# Reading a Mixed Surface: A Minibinder on a Pentapeptide Repeat Protein

How does a small protein hold a surface that is greasy in one place and charged in the next? This site sets aromatic and aliphatic side chains beside acids, bases and exposed backbone. A binder has to bury the first group without leaving the others poorly matched.

The target is a pentapeptide repeat-containing protein from Eubacteriales, possibly one domain of it. Every structure and every outcome described here is computed, not measured in a laboratory.

Target sequence: MSAGKRCKLKLHQYNTNIFDEFRIKCNKCSGLCCTALYFSKYDGFPADKAAGIPCSYLDDCFRCSIHKELHSRHMKGCLAYDCCGAGQTVTSLYGDENWKSNPPIAQEVFDVFVKTYYLQQILWYMSEVLTLLPAKSLWAEADSCIKELHLLLKSTPQNILDFDMEVCRTKVNALLNKAWIMVKQQVGNPKDIAGKKDFMGHNFKKSRLNGCDFSSALLIAANLEECDLTGCNFLGADMRDTNIQNADLSESIFLTQGQINAAKGNLNTRIPGHLIRPSEWD

Starting binder, 88 residues: MLKEELKELLNKIISAESQEDFSESTEELEDFIDEIKEQSKEEARELARVFFEIYQKYKSEEKKDVLSFNQFNALRALFSEFVYLLYR

Structure prediction before any mutation:
Amino acid sequence: MSAGKRCKLKLHQYNTNIFDEFRIKCNKCSGLCCTALYFSKYDGFPADKAAGIPCSYLDDCFRCSIHKELHSRHMKGCLAYDCCGAGQTVTSLYGDENWKSNPPIAQEVFDVFVKTYYLQQILWYMSEVLTLLPAKSLWAEADSCIKELHLLLKSTPQNILDFDMEVCRTKVNALLNKAWIMVKQQVGNPKDIAGKKDFMGHNFKKSRLNGCDFSSALLIAANLEECDLTGCNFLGADMRDTNIQNADLSESIFLTQGQINAAKGNLNTRIPGHLIRPSEWD
Amino acid sequence: MLKEELKELLNKIISAESQEDFSESTEELEDFIDEIKEQSKEEARELARVFFEIYQKYKSEEKKDVLSFNQFNALRALFSEFVYLLYR
Repeated sequence: MSAGKRCKLKLHQYNTNIFDEFRIKCNKCSGLCCTALYFSKYDGFPADKAAGIPCSYLDDCFRCSIHKELHSRHMKGCLAYDCCGAGQTVTSLYGDENWKSNPPIAQEVFDVFVKTYYLQQILWYMSEVLTLLPAKSLWAEADSCIKELHLLLKSTPQNILDFDMEVCRTKVNALLNKAWIMVKQQVGNPKDIAGKKDFMGHNFKKSRLNGCDFSSALLIAANLEECDLTGCNFLGADMRDTNIQNADLSESIFLTQGQINAAKGNLNTRIPGHLIRPSEWD
Repeated sequence: MLKEELKELLNKIISAESQEDFSESTEELEDFIDEIKEQSKEEARELARVFFEIYQKYKSEEKKDVLSFNQFNALRALFSEFVYLLYR
């Protein structure tokens, strides 16, 4: 038998350079997620933290004083969180000002941070559409969206605050759904889960799930071990503690870094080429 | 009883219109989590079913602003506790 030669459905054509802007750079961030957001100790954070109040471990240089202890302290929330590059983007927009040195602007900075986070997610998904071979007919529209949002994010905080997110999301969601349909059409005999979304703790181990629509699904603690997930849609799925050990997600679509960081993978787990493998999977 | 308490809590979290109202709801959330830790796995499973229905509805209607982002984080914390209770 000829080893190493297998025909696998190829859905992505990567240019990973277009994803560089989404890599978090916390050393260039004024600690925005560690300040703006509500955290609960029950969601894998070190303590309950009210929104708008800096985490007690955030030091005067915007560095986490327990960063090297996050794994040993089992801080799943801190380890999983990924702002998609929003932190450094917003910090750059404000230049020398920040929420700490100029407290009167703090609420505005936090509002801009959250809006930018959602804009960065839109950019992330549109950039993935540009890699999807079945969705070539959508590439011009996706590229136009990307260019418009890049101009917005380089403009002013007020422009970001005034941006009509709902109109944008409606257009983006329609485009993502079209792309999903085009991907699904490439999958022979796609798995149909009849619109079910609650798979908390469900055991799929070793199942053929090709072309399955897991969009918005609750996959918390679900077992996807050793599954072939080619052509599966993960848009908006909750993947906390999802077992993806030995699973093949390399041709899954609409995964985020946060979803991958929250899941339980290992050295054999395959992920899409634009995502980064968590170091603890070794 | 705990189902009605859960529904009222979730409504307070989801319907908060100010940071102050949200902060009050998170104090109630933390108290509620302490209460459900003492429930049996079967009782926790029934509460989780009610929670999941409300969670999915909220997720589809999220406004994508600071307040709604933090409301979602509060719902995630409760869901994490249900996962712990059911699958530990």

The binder is helical, and its helix 4 supplies much of the modelled interface. Binder Val66 and Phe69 lie on a nonpolar patch that includes the target's Phe110 and Val114. Binder Asn70 sits by the target's Tyr38, and binder Tyr87 by the target's Met200. Each step below is compared with the baseline, meaning the best design so far.

## The far half of helix 4

What does Y84R do, near the end of helix 4, where the tyrosine has no steady target contact? It scores above the baseline and becomes the new one. The contacts do not explain why: Arg84 comes near the target's Lys76, a like charge that should not help by itself. Elsewhere, binder Lys64 now packs against the target's Met165, and the backbone of binder Val66 hydrogen-bonds to the target's Asp111, while binder Ser80 loses a hydrogen bond to the target's Arg240.

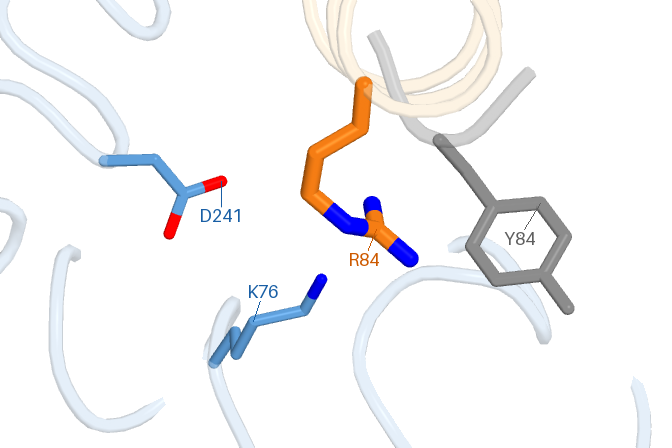
Close-up of Y84R, with the old side chain in gray, the new one in orange and the target's Lys76 and Asp241 in blue. Only one of the repeated predictions is pictured each time, with dashes for its possible hydrogen bonds; some don't hold up in repeat predictions, and the text doesn't count them.

Can lysine serve at two helix 4 positions at once, in V66K/Y87K? The pair scores far below the baseline, which stays as it was. Val66 had rested on the target's Phe110, Asp111 and Val114; Lys66 has no steady contact. Tyr87 had packed on the target's Met200, Gly201 and Ala221 and hydrogen-bonded to the backbone of Met200; Lys87 only grazes Ala221. The whole binder also shifts. Charged side chains probably replace nonpolar and aromatic packing poorly here, though the pair cannot say which position matters more.

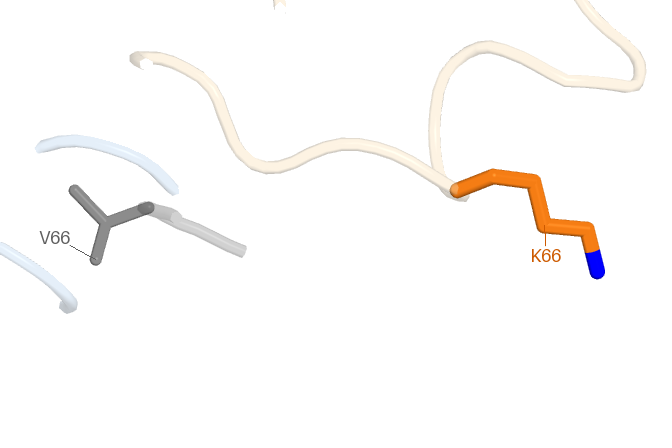
Close-up of V66K, with the old binder laid onto the new pose and no target residue close enough to be drawn.

## Helix 2, the loop and the centre of helix 4

What if four places change together: Q19D in helix 2, A48P in helix 3, E62R in the loop and V66L in helix 4? The set scores far below the baseline and is not kept. Beforehand, Gln19 touches the target's Ala51, Ala48 its Met200, Glu62 hydrogen-bonds to its Tyr118, and Val66 covers the Phe110 patch. Afterwards the model cannot place the binder reliably, so there are no new contacts to interpret. Proline often disrupts helices and may contribute, but nothing here isolates it.

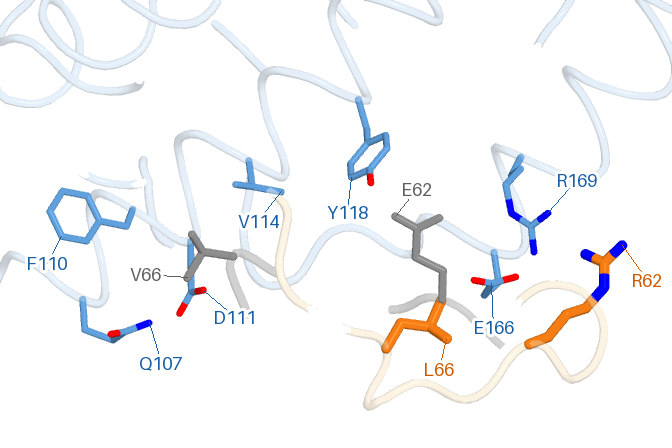
Close-up of V66L and E62R, with the variant laid onto the earlier design's pose and the target's Gln107, Phe110, Asp111, Val114, Tyr118, Glu166 and Arg169 drawn.

Would a greasy side chain do at position 70, as in N70I? This single replacement scores far below the baseline, which again stands. The Asn70 side chain hydrogen-bonds to the backbone of the target's Ala36 and Tyr38 and packs on Leu37 and Tyr38. Ile70 packs only on the target's Ala51, and Val66 loses its contact with Phe110 and its backbone hydrogen bond to Asp111. The likely reason is polarity: isoleucine's side chain cannot form hydrogen bonds.

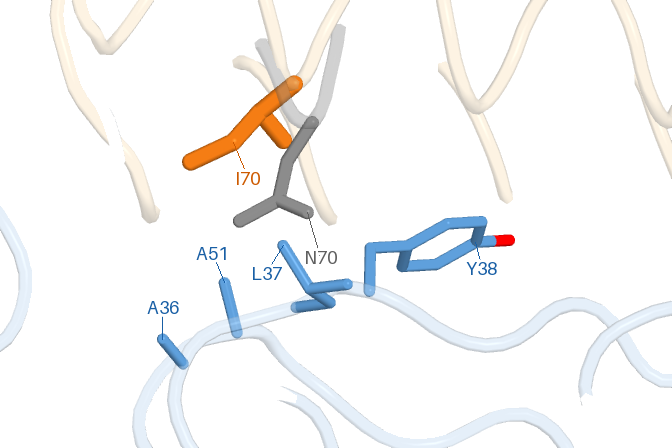
Close-up of N70I beside the target's Ala36, Leu37, Tyr38 and Ala51.

How does the interface take Q19D/Y87N, one replacement in helix 2 and one near the end of helix 4? It scores below the baseline, so neither is carried forward. Asp19 gives up Gln19's contact with the target's Ala51 and only brushes Gln107. Asn87 loses the tyrosine's packing on Met200 and Gly201 and its hydrogen bond to the Met200 backbone. Binder Ser80 gains hydrogen bonds to the target's Asp43 and Arg240, evidently not enough to compensate. The smaller, non-aromatic Asn87 may be part of the cause, but the two replacements are not separated.

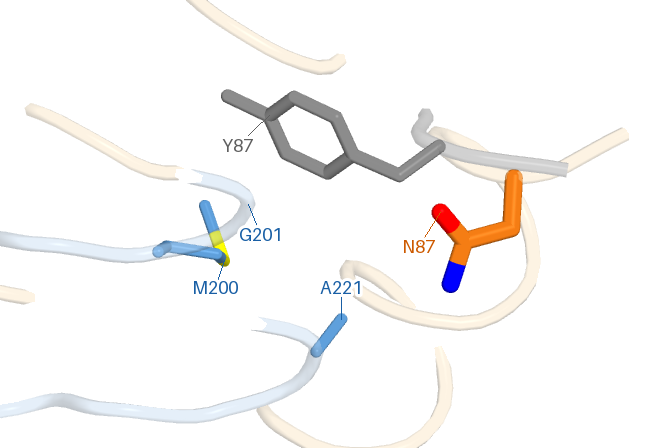
Close-up of Y87N beside the target's Met200, Gly201 and Ala221.

Does a longer, flexible side chain suit position 70 when position 80 changes too, as in N70M/S80Q? The pair scores far below the baseline, which is unchanged. Met70 packs on the target's Tyr38 and Ala51 but loses Asn70's hydrogen bonds to the Ala36 and Tyr38 backbone. Gln80 keeps the serine's packing on Arg240 and adds hydrogen bonds to Arg240 and Asp241. The loss at position 70 is a plausible cause, since N70I alone also removes those bonds, but this pair does not prove it.

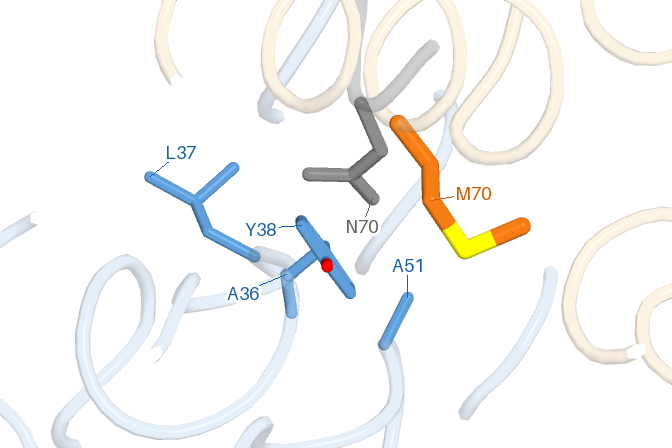
Close-up of N70M beside the target's Ala36, Leu37, Tyr38 and Ala51.

Is any large aromatic good enough at position 87, as Y87W asks? Tryptophan scores below the baseline, and Tyr87 stays. Trp87 packs on the target's Gly201 alone, without the tyrosine's contacts to Met200 and Ala221 or its hydrogen bond to the Met200 backbone. Aromatic character alone seems insufficient; the bulkier ring may fit less well.

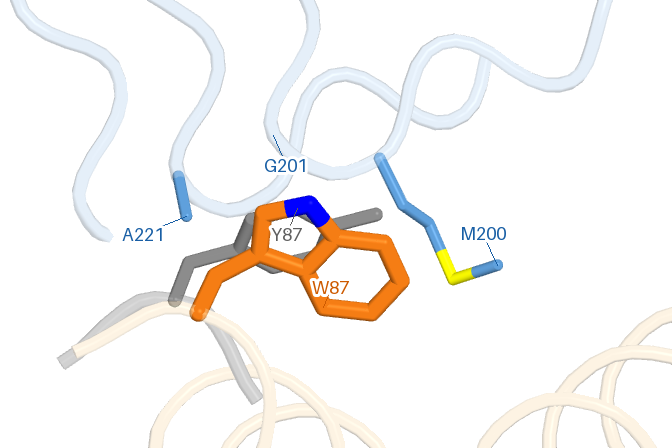
Close-up of Y87W beside the target's Met200, Gly201 and Ala221.

## The loop beside Arg169

What follows from Q56M/K64Y/F79L/R88Q, spread over helix 3, the loop, helix 4 and the tail? The set scores above the baseline, and all four replacements are carried forward. Lys64 packs on the target's Tyr118, Met165 and Arg169, with its charge close to that of Arg169. Tyr64 keeps the packing and removes the like charge, a plausible benefit. Leu79 retains the target's Ile220 but gives up Leu218, and positions 56 and 88 have no steady contact before or after. Binder Arg76 also gains a salt bridge with the target's Asp238. The credit cannot be divided among the four.

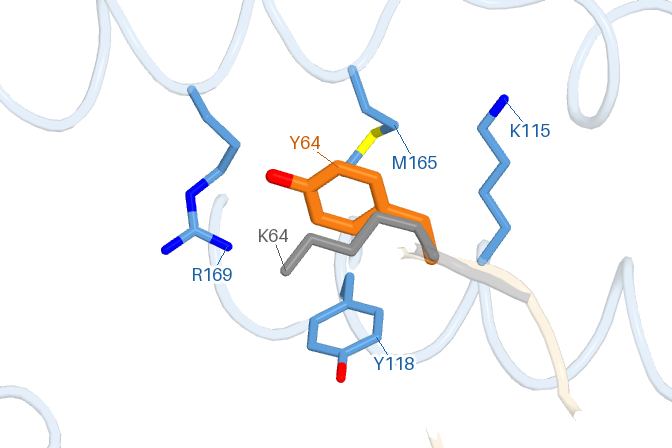
Close-up of K64Y beside the target's Lys115, Tyr118, Met165 and Arg169.

And E62D/V66L/L79M/E81K, one in the loop and three in helix 4? This set scores level with the baseline, so the baseline stays. Asp62 loses Glu62's salt bridge with the target's Arg169. Leu66 still covers Phe110 and Val114, but drops Ala36, Asp111 and the backbone hydrogen bond. Met79 reaches Met200 and Leu218 as well as Ile220, while Lys81 has no steady contact. Gains and losses may cancel.

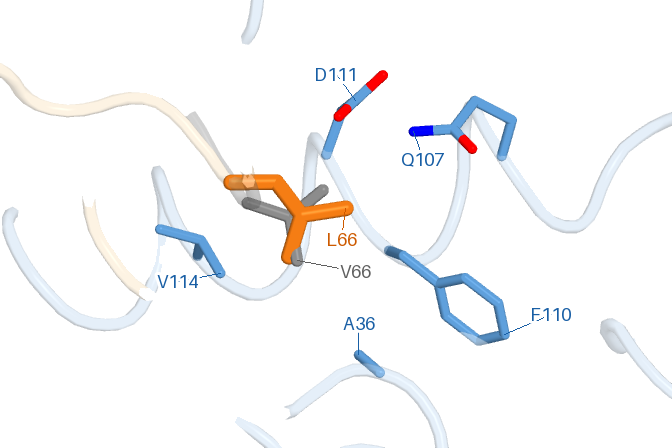
Close-up of V66L beside the target's Ala36, Gln107, Phe110, Asp111 and Val114.

## Helix 2, helix 3 and the tail

Can extra bulk help in D34Y/Y55F/A74R/Q88Y, across helices 2, 3 and 4 and the tail? The set scores far below the baseline, and none of it is kept. Tyr34 loses Asp34's hydrogen bond to the target's Tyr42, and Phe55 only skims Leu218. Yet Arg74 keeps the alanine's packing on Tyr38 and adds a hydrogen bond to it, and Tyr88 packs on the target's Ala221 and Asp241 and hydrogen-bonds to Lys264. These contacts do not account for so large a drop.

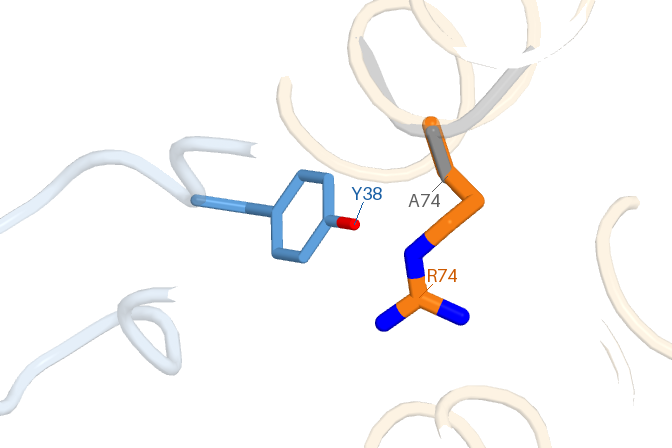
Close-up of A74R beside the target's Tyr38.

What if position 87 becomes small and nonpolar, as in Y87V? It scores level with the baseline, so Tyr87 remains. In this baseline Tyr87 packs on the target's Met200 and Gly201; Val87 has only a slight touch on Gly201. Binder Leu79 now packs on Met200, which may make up for the loss.

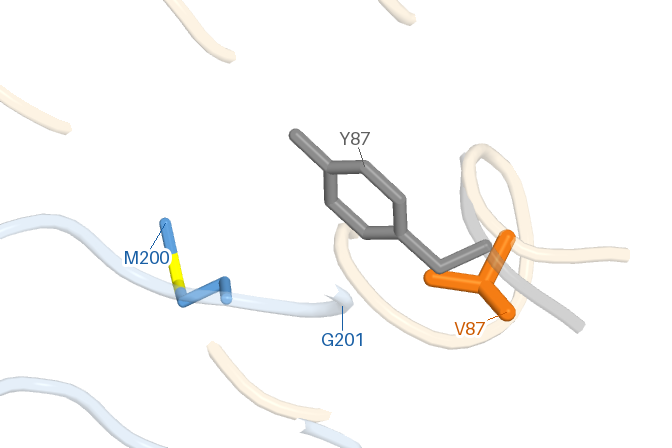
Close-up of Y87V beside the target's Met200 and Gly201.

What does F52I/N73R bring, one in helix 3 and the other in helix 4? The pair scores above the baseline, and both replacements move into the new one. Ile52 keeps the phenylalanine's packing on the target's Met200 and Leu218 and drops only Asp198. Asn73 had little hold on Leu37 and Tyr38; the Arg73 side chain packs on Leu37 and hydrogen-bonds to the Tyr38 backbone. The longer, polar arginine plausibly helps, but the two are not tested apart.

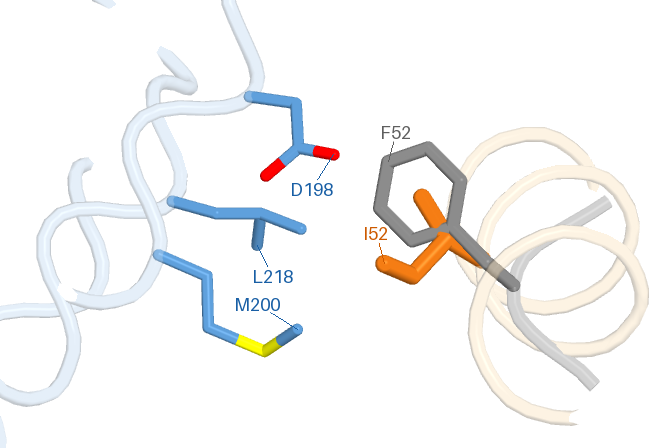
Close-up of F52I beside the target's Asp198, Met200 and Leu218.

## Helix 3 and the Phe110 patch

Do M56T/V66I, in helix 3 and helix 4, change the balance? They score level with the baseline, which is retained. Thr56 loses Met56's packing on the target's Leu218. Ile66 keeps Phe110 and Val114 but loses Asp111 and the backbone hydrogen bond. Elsewhere binder Glu30 gains a hydrogen bond to the target's Tyr38, and Asp34 one to Tyr42, which may offset those losses.

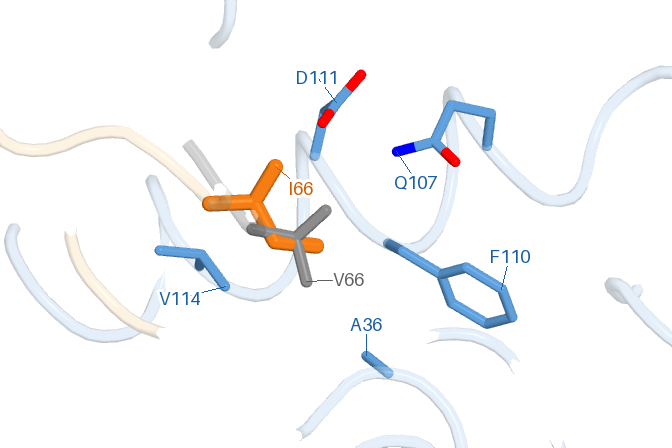
Close-up of V66I beside the target's Ala36, Gln107, Phe110, Asp111 and Val114.

How about E30D/A48Q/F69D/V83I, touching helices 2, 3 and 4? The set scores below the baseline and is set aside. Phe69 packs on the target's Leu37, Val114, Tyr117 and Tyr118; Asp69 keeps only Val114 and adds a hydrogen bond to Tyr118. Asp30 remains close to the like-charged Asp48, Gln48 merely grazes Asp198 and Met200, and Ile83 keeps Ile220 but loses Met200. A charged residue in a largely nonpolar, aromatic spot is a likely weakness, though not an isolated one.

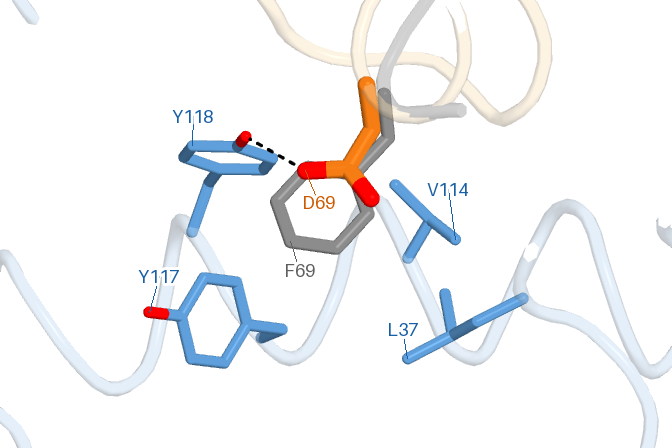
Close-up of F69D beside the target's Leu37, Val114, Tyr117 and Tyr118.

The best design is therefore the baseline built from Y84R, then Q56M/K64Y/F79L/R88Q, then F52I/N73R. By computation, it scores far above the starting binder.

Final binder: MLKEELKELLNKIISAESQEDFSESTEELEDFIDEIKEQSKEEARELARVFIEIYMKYKSEEKYDVLSFNQFRALRALLSEFVRLLYQ

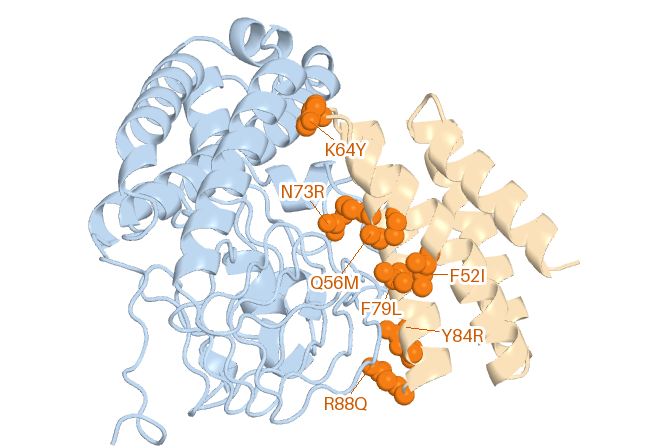
The whole final complex, with the target in pale blue, the binder in pale orange and the side chains that differ from the start as orange spheres.

## What this target wants from a binder

The predictions favor a helix 4 that alternates grease with well-placed polarity. The clearest case is position 70: keep asparagine, whose side chain bonds to the backbone of the target's Ala36 and Tyr38. Isoleucine alone scores far below it, and so does methionine when paired with another replacement.

Position 66 seems to want a nonpolar side chain against Phe110 and Val114. Leucine and isoleucine each appear in sets that score level, while lysine appears in a pair that falls far below. Position 69 probably wants an aromatic, since aspartate belongs to a set that scores lower.

At position 87, tyrosine is a sound choice but not a strict need: tryptophan scores below it, valine level with it in a later baseline. Near Met200, Leu218 and Ile220, nonpolar residues at positions 52 and 79 suit the surface. Tyrosine at 64 and arginine at 73 belong to sets that score higher, so their own shares remain uncertain. Arginine at 84 helps by itself, for reasons the contacts leave open.

What to avoid, on these predictions, is losing Asn70's hydrogen bonds or putting charge where the target offers mostly nonpolar surface. New contacts alone are no guarantee either: the set with Arg74 and Tyr88 gains several and still scores far below.